# Nanobody variants against an ArsR family regulator

The target is an ArsR family transcriptional regulator from Actinomycetes.

Target sequence: MTETETLAPVAPLPTVLGALQDPVRLEMVRRLSNAGTAVRCGALYDVINKSTATHHFRILREAGIIERLVIDGHTCQRLRADDLESALPGVLPAIVDAANRASGD

Starting nanobody, numbered sequentially rather than by an antibody scheme: EVQLVESGGGVVQPGGSLRLSCAASGFTFSDYRMSWVRQAPGKGPEWVSYIYQRGGYKRYADSVKGRFTISRDNSKNTLYLQMNSLRPEDTALYYCAKPYYDAYSYKDMLSSQGTLVTVSS

Co-folded model of the target and the binder:
């Protein structure tokens, strides 16, 4: 059913914050957090092309924020919320709450 | 077919405890954040708590924080809610919920049944 790759450790706080400072990546993480499950890659961006999106996914993945999965033949991303909370308690919910208020969610 | 079946509700005195269970089937339980939602008579639904896939990331509504504990056992496909220090305002029908994605939005899918918790003298 689900295929996962070996996961890098969650990066130090400055690296995680650097990965999230980009508006596109912050929006990707906001969508993933609100979904609460794996999301198909194409649902995580609107106006950028696939190669640009892949670049952003790589940055998030290397910071330990997301993981890549293949579900039913589709490449998906999933938020590593448990790992982030273990490494950086309270950081993810604060950022997502703020991002949701800014977007009107 | 996705199914969520709650149990463990009942009548209890204020200050008492109950443990709710939600048996899940028809999907890979460990892939999903799971939630508890409650609905008191004559009121709209109120989010209570959620727990992420491996149980390390949990959040609670302010109204239940410190009194309720959410947990999950992925080997048994079961979600739990331990409710301590129950108050009359906790009286509600309790539902477990699973994330659901349609083409344009993310939603929680509630079970159709729920389990009734009544806190009264």
């Amino acid at each position: 059913m689900t295929e996962t790759e070996t996961l890098a450790p969650v990066a130090p706080l400055p690296t995680v914050l650097g990965a999230l400072q980009d508006p596109v990546r912050l929006e990707m993480v906001r969508r993933l957090s609100n979904a609460g499950t794996a999301v198909r890659c194409g649902a995580l961006y609107d106006v950028i092309n696939k190669s640009t999106a892949t670049h952003h996914f790589r940055i998030l993945r290397e910071a330990g924020i997301i993981e890549r999965l293949v579900i039913d033949g589709h490449t998906c991303q999933r938020l590593r919320a448990d790992d982030l909370e273990s490494a950086l308690p309270g950081v993810l919910p604060a950022i997502v709450d703020a991002a949701n208020r800014a977007s009107g969610d | 077919e996705v199914q969520l079946v709650e149990s463990g509700g009942g009548v209890v005195q204020p200050g008492g405890s109950l443990r709710l269970s939600c048996a899940a089937s028809g999907f890979t339980f460990s892939d999903y954040r799971m939630s508890w939602v409650r609905q008191a008579p004559g009121k709209g639904p109120e989010w209570v708590s959620y727990i992420y896939q491996r149980g390390g990331y949990k959040r609670y509504a302010d109204s239940v924080k410190g009194r309720f504990t959410i947990s999950r056992d992925n080997s048994k496909n079961t979600l739990y809610l331990q409710m301590n220090s129950l108050r009359p305002e906790d009286t509600a029908l309790y539902y477990c919920a699973k994330p659901y994605y349609d083409a344009y939005s993310y939603k929680d899918m509630l079970s159709s049944q729920g389990t009734l918790v009544t806190v009264s003298s």

All structures and outcomes here are computed predictions about the interface, not measurements.

## Round 1: Arg33→Gln and Arg59→Phe

Binder Arg33 hydrogen-bonds to the target backbone at Ser33 and Gly36, while binder Arg59 rests on target Pro93. The double swap is predicted to bind far worse than the start. It yields no reliable pose, so we cannot tell which change does the damage.

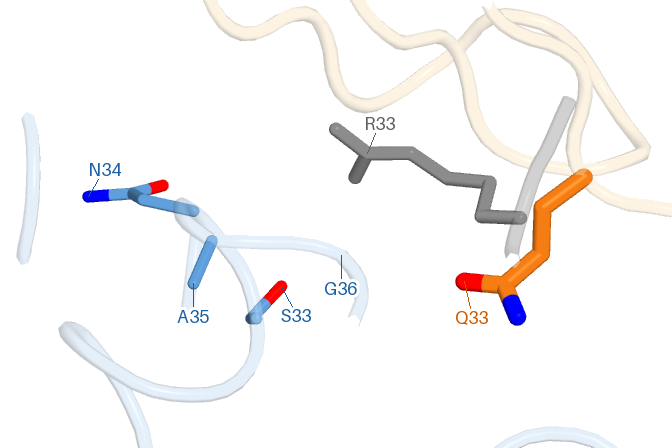
Arg33→Gln, with the old side chain in gray, the new one in orange and target Ser33 to Gly36 in blue. Here and below, any dashes link polar atoms that lie close in one sampled model; the text goes by what most predictions agree on, which may be fewer bonds.

## Round 2: Ala103→Ser and Lys107→Phe

Neither Ala103 nor Lys107 of the binder touches the target consistently. Predicted binding is essentially unchanged, and the start remains the running best. The replacements make no lasting contact either, which probably explains the indifference.

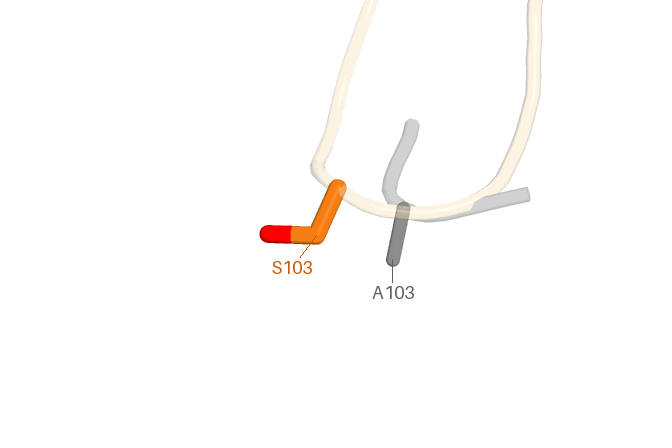
Ala103→Ser, with no target residue near enough to draw.

## Round 3: Tyr52→Ser and Ala103→Gly

Binder Tyr52 hydrogen-bonds to the backbone of target Ser33 and lies against target Ala81; binder Ala103 has no steady partner. The predicted effect is positive, and this becomes the running best.

Ser52 now hydrogen-bonds to target Asp82, while Gly103 stays unengaged. Binder Tyr57 gives up its contacts with target Ala81, Asp82 and Leu92, so the contacts do not readily explain the gain, and neither swap can take sole credit.

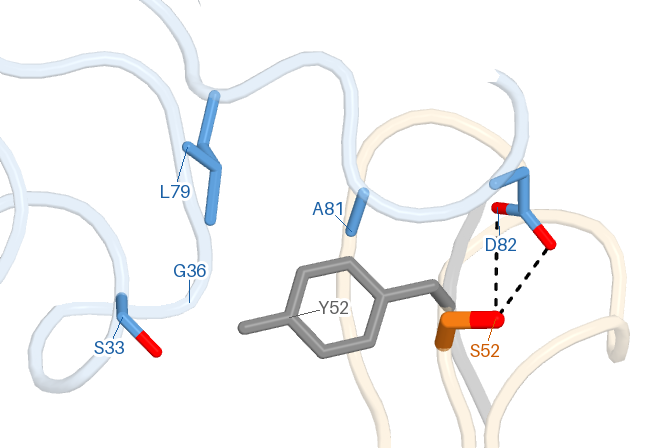
Tyr52→Ser among target Ser33, Ala81 and Asp82.

## Round 4: Arg54→Tyr

Binder Arg54 forms a salt bridge with target Asp83 and lies against neighboring Asp82, to which its backbone hydrogen-bonds. Tyrosine is predicted to bind far worse. The nanobody has no convincing placement, plausibly because a neutral ring cannot replace a positive charge beside this acidic stretch of helix.

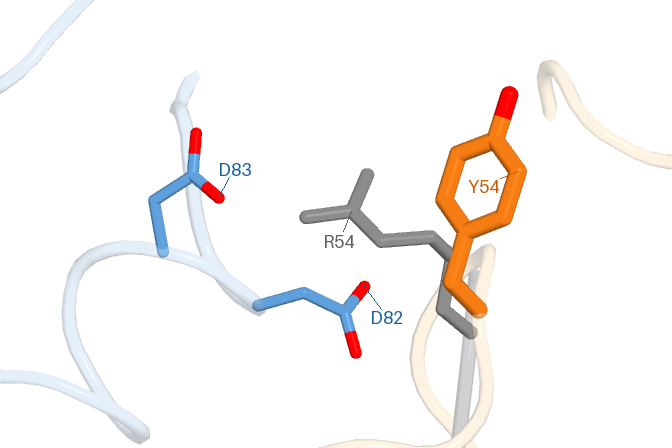
Arg54→Tyr beside target Asp82 and Asp83.

## Round 5: Tyr32→Leu and Gly55→Pro

Binder Tyr32 leans on target Thr37, and binder Gly55 grazes target Asp82. The predicted effect is strongly negative, with no dependable pose. Proline may distort the loop facing Asp82, since it restricts the backbone and lacks an amide hydrogen, but losing the aromatic ring could also matter.

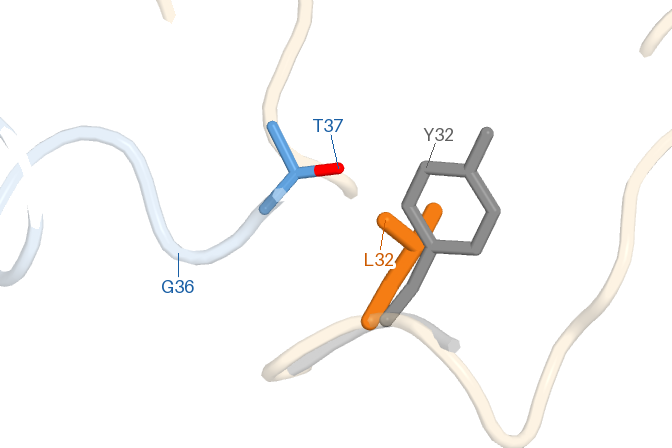
Tyr32→Leu near target Gly36 and Thr37.

## Round 6: Ser52→Tyr, Gly56→Leu and Arg59→Leu

Binder Ser52 and the backbone of binder Gly56 hydrogen-bond to target Asp82, while binder Arg59 only brushes target Pro93 and Asp97. This combination is predicted to bind far better, and all three swaps enter the running best.

The pose shifts. Leu56 keeps the backbone bond and lays its side chain over target Asp82 and Glu85, and Leu59 settles on target Pro93. Tyr52 hydrogen-bonds to the target backbone at Leu32 and Ser33, and binder Tyr50 gains bonds to target Ser33 and Asn34. Among the contacts given up is the salt bridge from binder Asp31 to target Arg78. Extra nonpolar burial by the leucines is a reasonable explanation, though this round cannot separate the swaps.

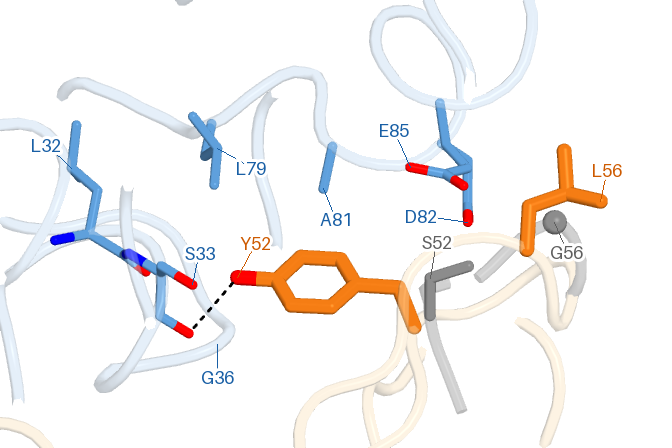
Ser52→Tyr and Gly56→Leu with target Leu32, Ser33, Ala81, Asp82 and Glu85.

## Round 7: Arg54→Ser

In the running best, binder Arg54 pairs its charge with both Asp82 and Asp83 of the target. Serine is predicted to bind far worse. It hydrogen-bonds to Asp82 but cannot form salt bridges, and binder Leu56 and Tyr57 lose their backbone bonds to that aspartate. Arginine therefore seems to help seat the whole loop.

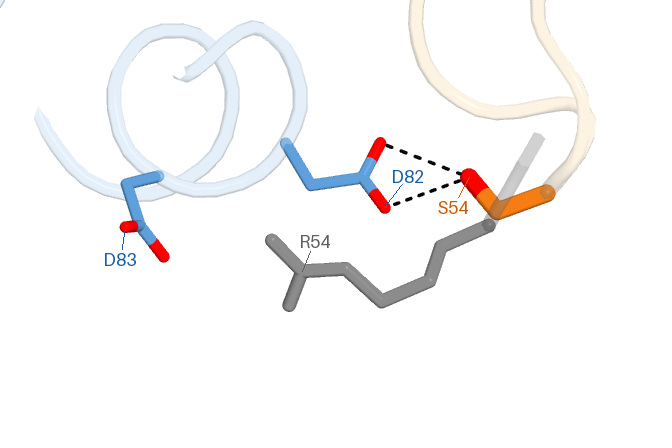
Arg54→Ser facing target Asp82 and Asp83.

## Round 8: Arg33→His

Binder Arg33 now hydrogen-bonds to the target backbone at Ser33 and Asn34 and covers Gly36. The predicted effect of histidine is negative, so arginine stays.

His33 holds on to target Gly36, but the pose moves. The salt bridge from binder Asp31 to target Arg78 returns, while binder Tyr50 loses its bonds to target Ser33 and Asn34. Arginine's longer reach probably supports the better arrangement at this helix end.

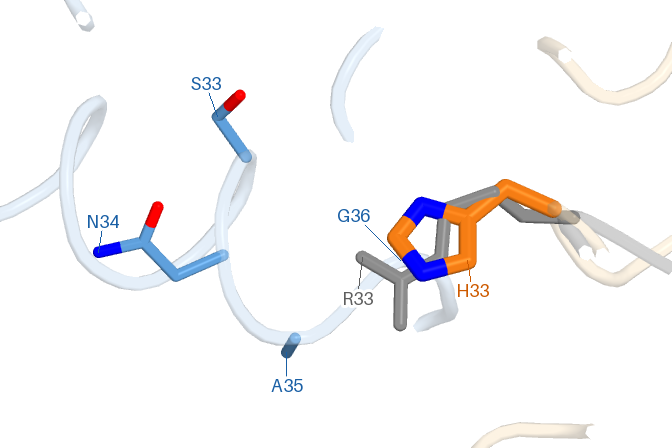
Arg33→His alongside target Ser33, Asn34, Ala35 and Gly36.

## Round 9: Tyr57→Asp

Binder Tyr57 sits against target Ala81, Leu92 and Pro93 and hydrogen-bonds to target Ser33 and Asp82. With aspartate, the nanobody is predicted to bind far worse and finds no well-defined position. The swap likely leaves a hydrophobic patch uncovered while bringing negative charge close to the target's acidic helix.

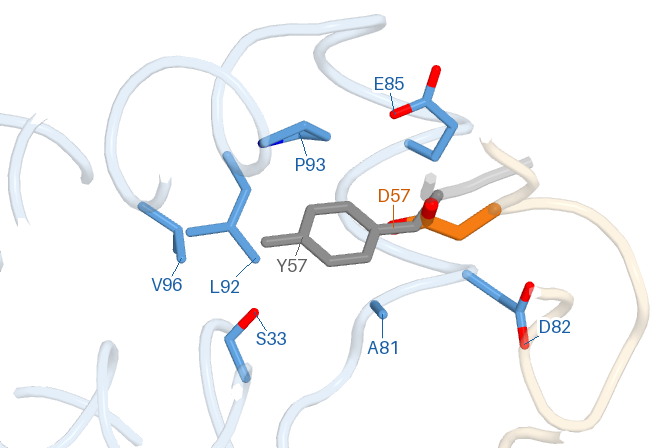
Tyr57→Asp amid target Ser33, Ala81, Asp82, Leu92 and Pro93.

## Round 10: Leu59→Val

Binder Leu59 rests on target Pro93. The predicted effect of shortening it is large and negative. Valine scarcely reaches the proline, and binder Tyr50 loses its hold on target Asn34 and the Ser33 backbone. Being hydrophobic is apparently not enough in this pose; length and shape count too.

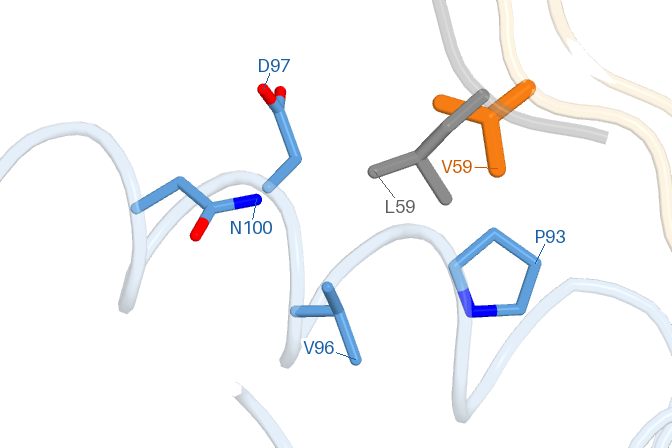
Leu59→Val opposite target Pro93, Val96, Asp97 and Asn100.

## Round 11: Arg54→His

This swap replaces the binder arginine that bridges target Asp82 and Asp83. Histidine is predicted to bind far worse, and no trustworthy pose emerges. It is shorter and mostly uncharged at neutral pH, so together with tyrosine and serine it suggests a need for a long, positive side chain.

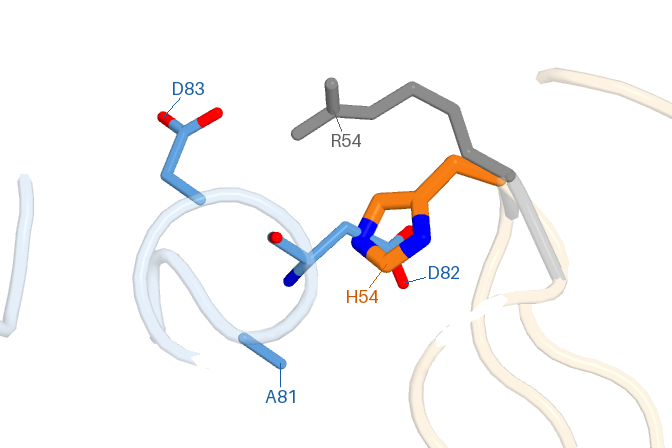
Arg54→His, laid onto the earlier design's pose, with target Ala81, Asp82 and Asp83.

## Round 12: Tyr52→Ser

Binder Tyr52 bonds to the target backbone at Leu32 and Ser33 and touches target Gly36 and Ala81. Serine, tested alone this time, is predicted to bind better and joins the running best.

Ser52 hydrogen-bonds to target Asp82. Binder Tyr50 trades some hydrogen bonding for contact with target Gly36, binder Arg33 switches from the backbone of target Asn34 to Ala35, and binder Leu56 reaches target Ser86. A small hydroxyl side chain may suit the aspartate while giving its neighbors room. The result also suggests that round 6 owed its gain to one or both leucines.

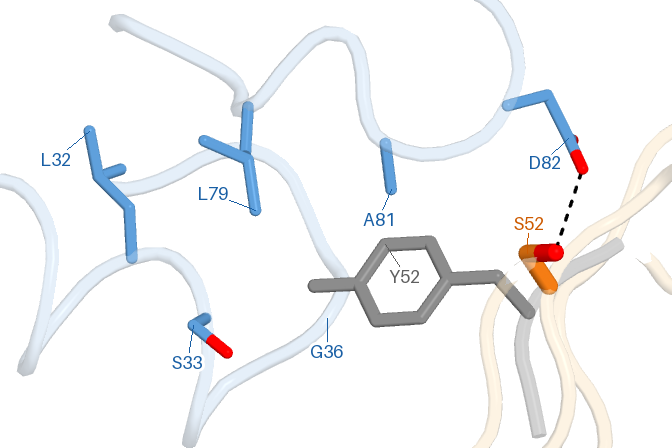
Tyr52→Ser surrounded by target Leu32, Ser33, Gly36, Ala81 and Asp82.

## Round 13: Tyr106→Asp

Binder Tyr106 spreads over target Thr37 and Ala38 in a loop and Ile71 on a strand. Aspartate is predicted to bind far worse. It only skims Thr37, and backbone bonds from binder Gln53 to target Asp82 and binder Tyr104 to target Arg40 disappear. A short, charged group seems poorly matched to this largely nonpolar surface.

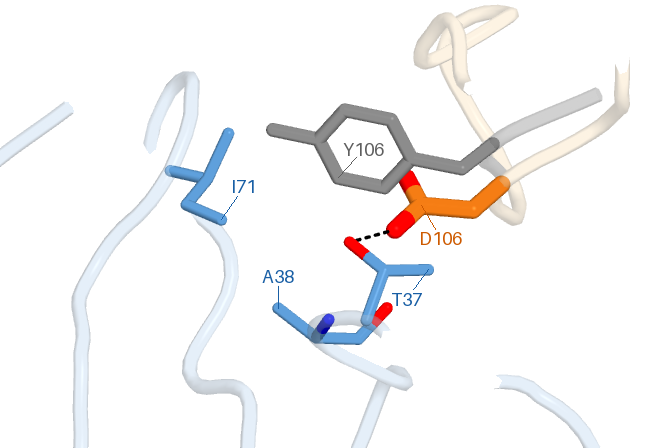
Tyr106→Asp next to target Thr37, Ala38 and Ile71.

## Round 14: Leu59→Arg and Gly103→Asp

Binder Leu59 now makes only glancing contact with target Ser33, Asn34 and Asp97, and the backbone of binder Gly103 hydrogen-bonds to target Arg40. The predicted effect is negative, and neither swap is kept.

Arg59 gains a salt bridge with target Asp97 and contact with Val96. However, Asp103 finds no steady partner, and both it and binder Tyr104 lack the former backbone bonds to Arg40. That loss may outweigh the new charge pair, though the swaps are not separated.

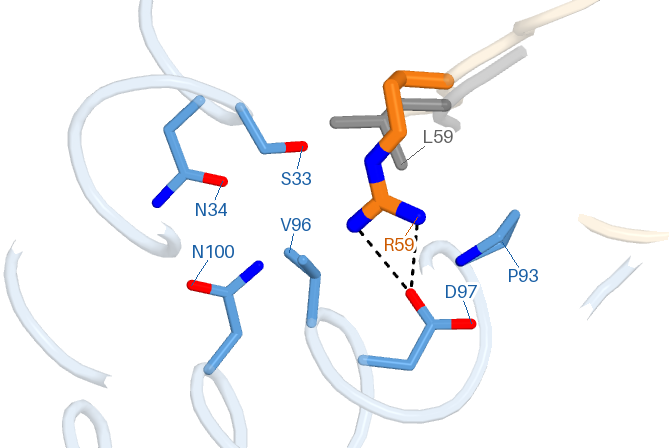
Leu59→Arg with target Ser33, Asn34, Pro93, Val96 and Asp97.

## Round 15: Tyr106→Leu

Leucine replaces the binder ring that covers target Thr37, Ala38 and Ile71. The variant is predicted to bind far worse. Leu106 touches target Ala35 and Thr37 but misses Ala38 and Ile71, and binder Gln53, Leu56 and Tyr57 lose contacts too. Since leucine is uncharged, aspartate's charge was probably not the whole problem.

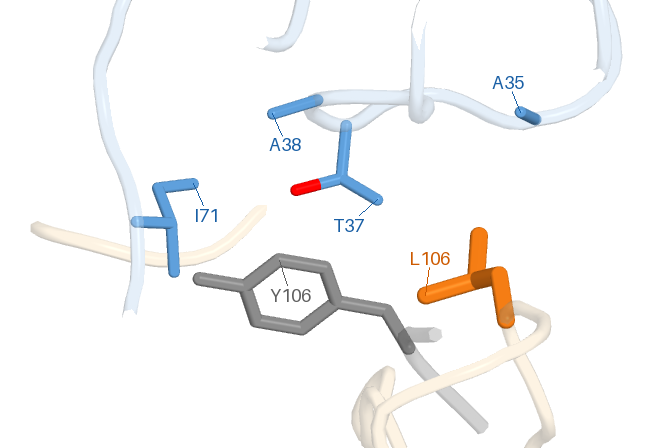
Tyr106→Leu near target Ala35, Thr37, Ala38 and Ile71.

## Round 16: Tyr106→Thr

Threonine keeps a hydroxyl at binder position 106 but removes the ring spanning target Thr37, Ala38 and Ile71. The predicted effect is strongly negative. Thr106 touches and hydrogen-bonds to Thr37 alone, while binder Tyr57 leaves target Leu79 and binder Tyr104 releases target Arg40. All three replacements miss Ile71, suggesting that the ring's span is what matters.

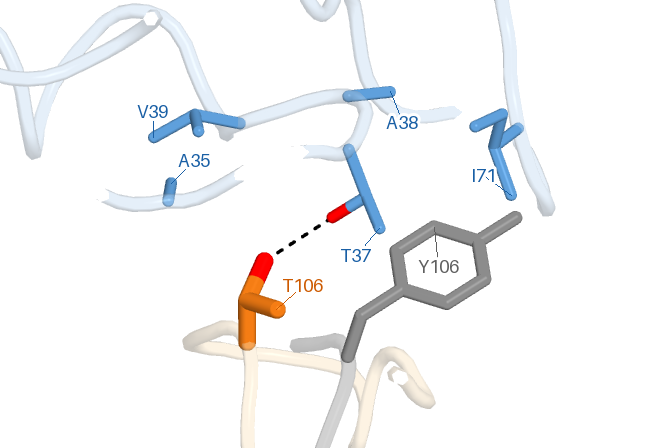
Tyr106→Thr beside target Thr37, Ala38, Val39 and Ile71.

## The overall best: Tyr52→Ser, Gly56→Leu, Arg59→Leu and Ala103→Gly

The round 12 design ranks highest and is predicted to bind far better than the start.

Final sequence: EVQLVESGGGVVQPGGSLRLSCAASGFTFSDYRMSWVRQAPGKGPEWVSYISQRGLYKLYADSVKGRFTISRDNSKNTLYLQMNSLRPEDTALYYCAKPYYDGYSYKDMLSSQGTLVTVSS

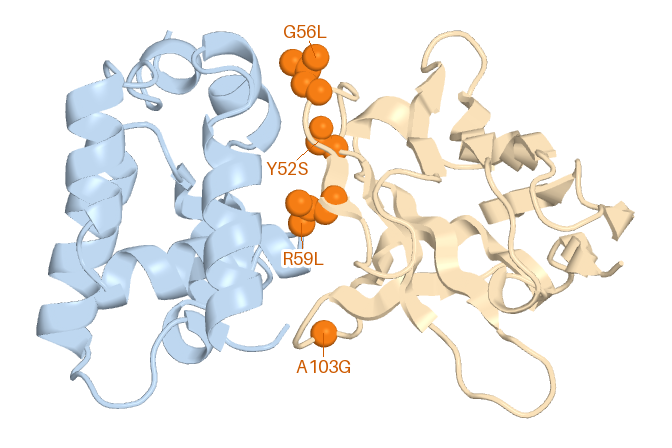
The whole final complex, with the target pale blue, the binder pale orange and side chains that differ from the start as orange spheres.

## What this target wants from a binder

The predictions favor a binder loop gathered around target Asp82 and Asp83. Binder Arg54 supplies a long, positive side chain, Ser52 adds a small hydrogen-bond donor, and the backbone at positions 53, 54 and 56 also engages Asp82.

They also favor broad aromatic side chains on the nonpolar patches: binder Tyr57 over target Leu79, Ala81, Leu92 and Pro93, and binder Tyr106 over target Thr37, Ala38 and Ile71. Leucines at binder positions 56 and 59 help as a pair, although the final contacts do little to explain Leu59. Binder Arg33 and Tyr50 hold the target from Ser33 to Gly36, and the backbone of binder Gly103 and Tyr104 meets target Arg40.

On the binder, the predictions argue against neutral residues at 54, aspartate at 57, smaller side chains at 106, valine at 59 and histidine at 33. Proline at 55 and aspartate at 103 are suspect, but each appears only alongside another swap.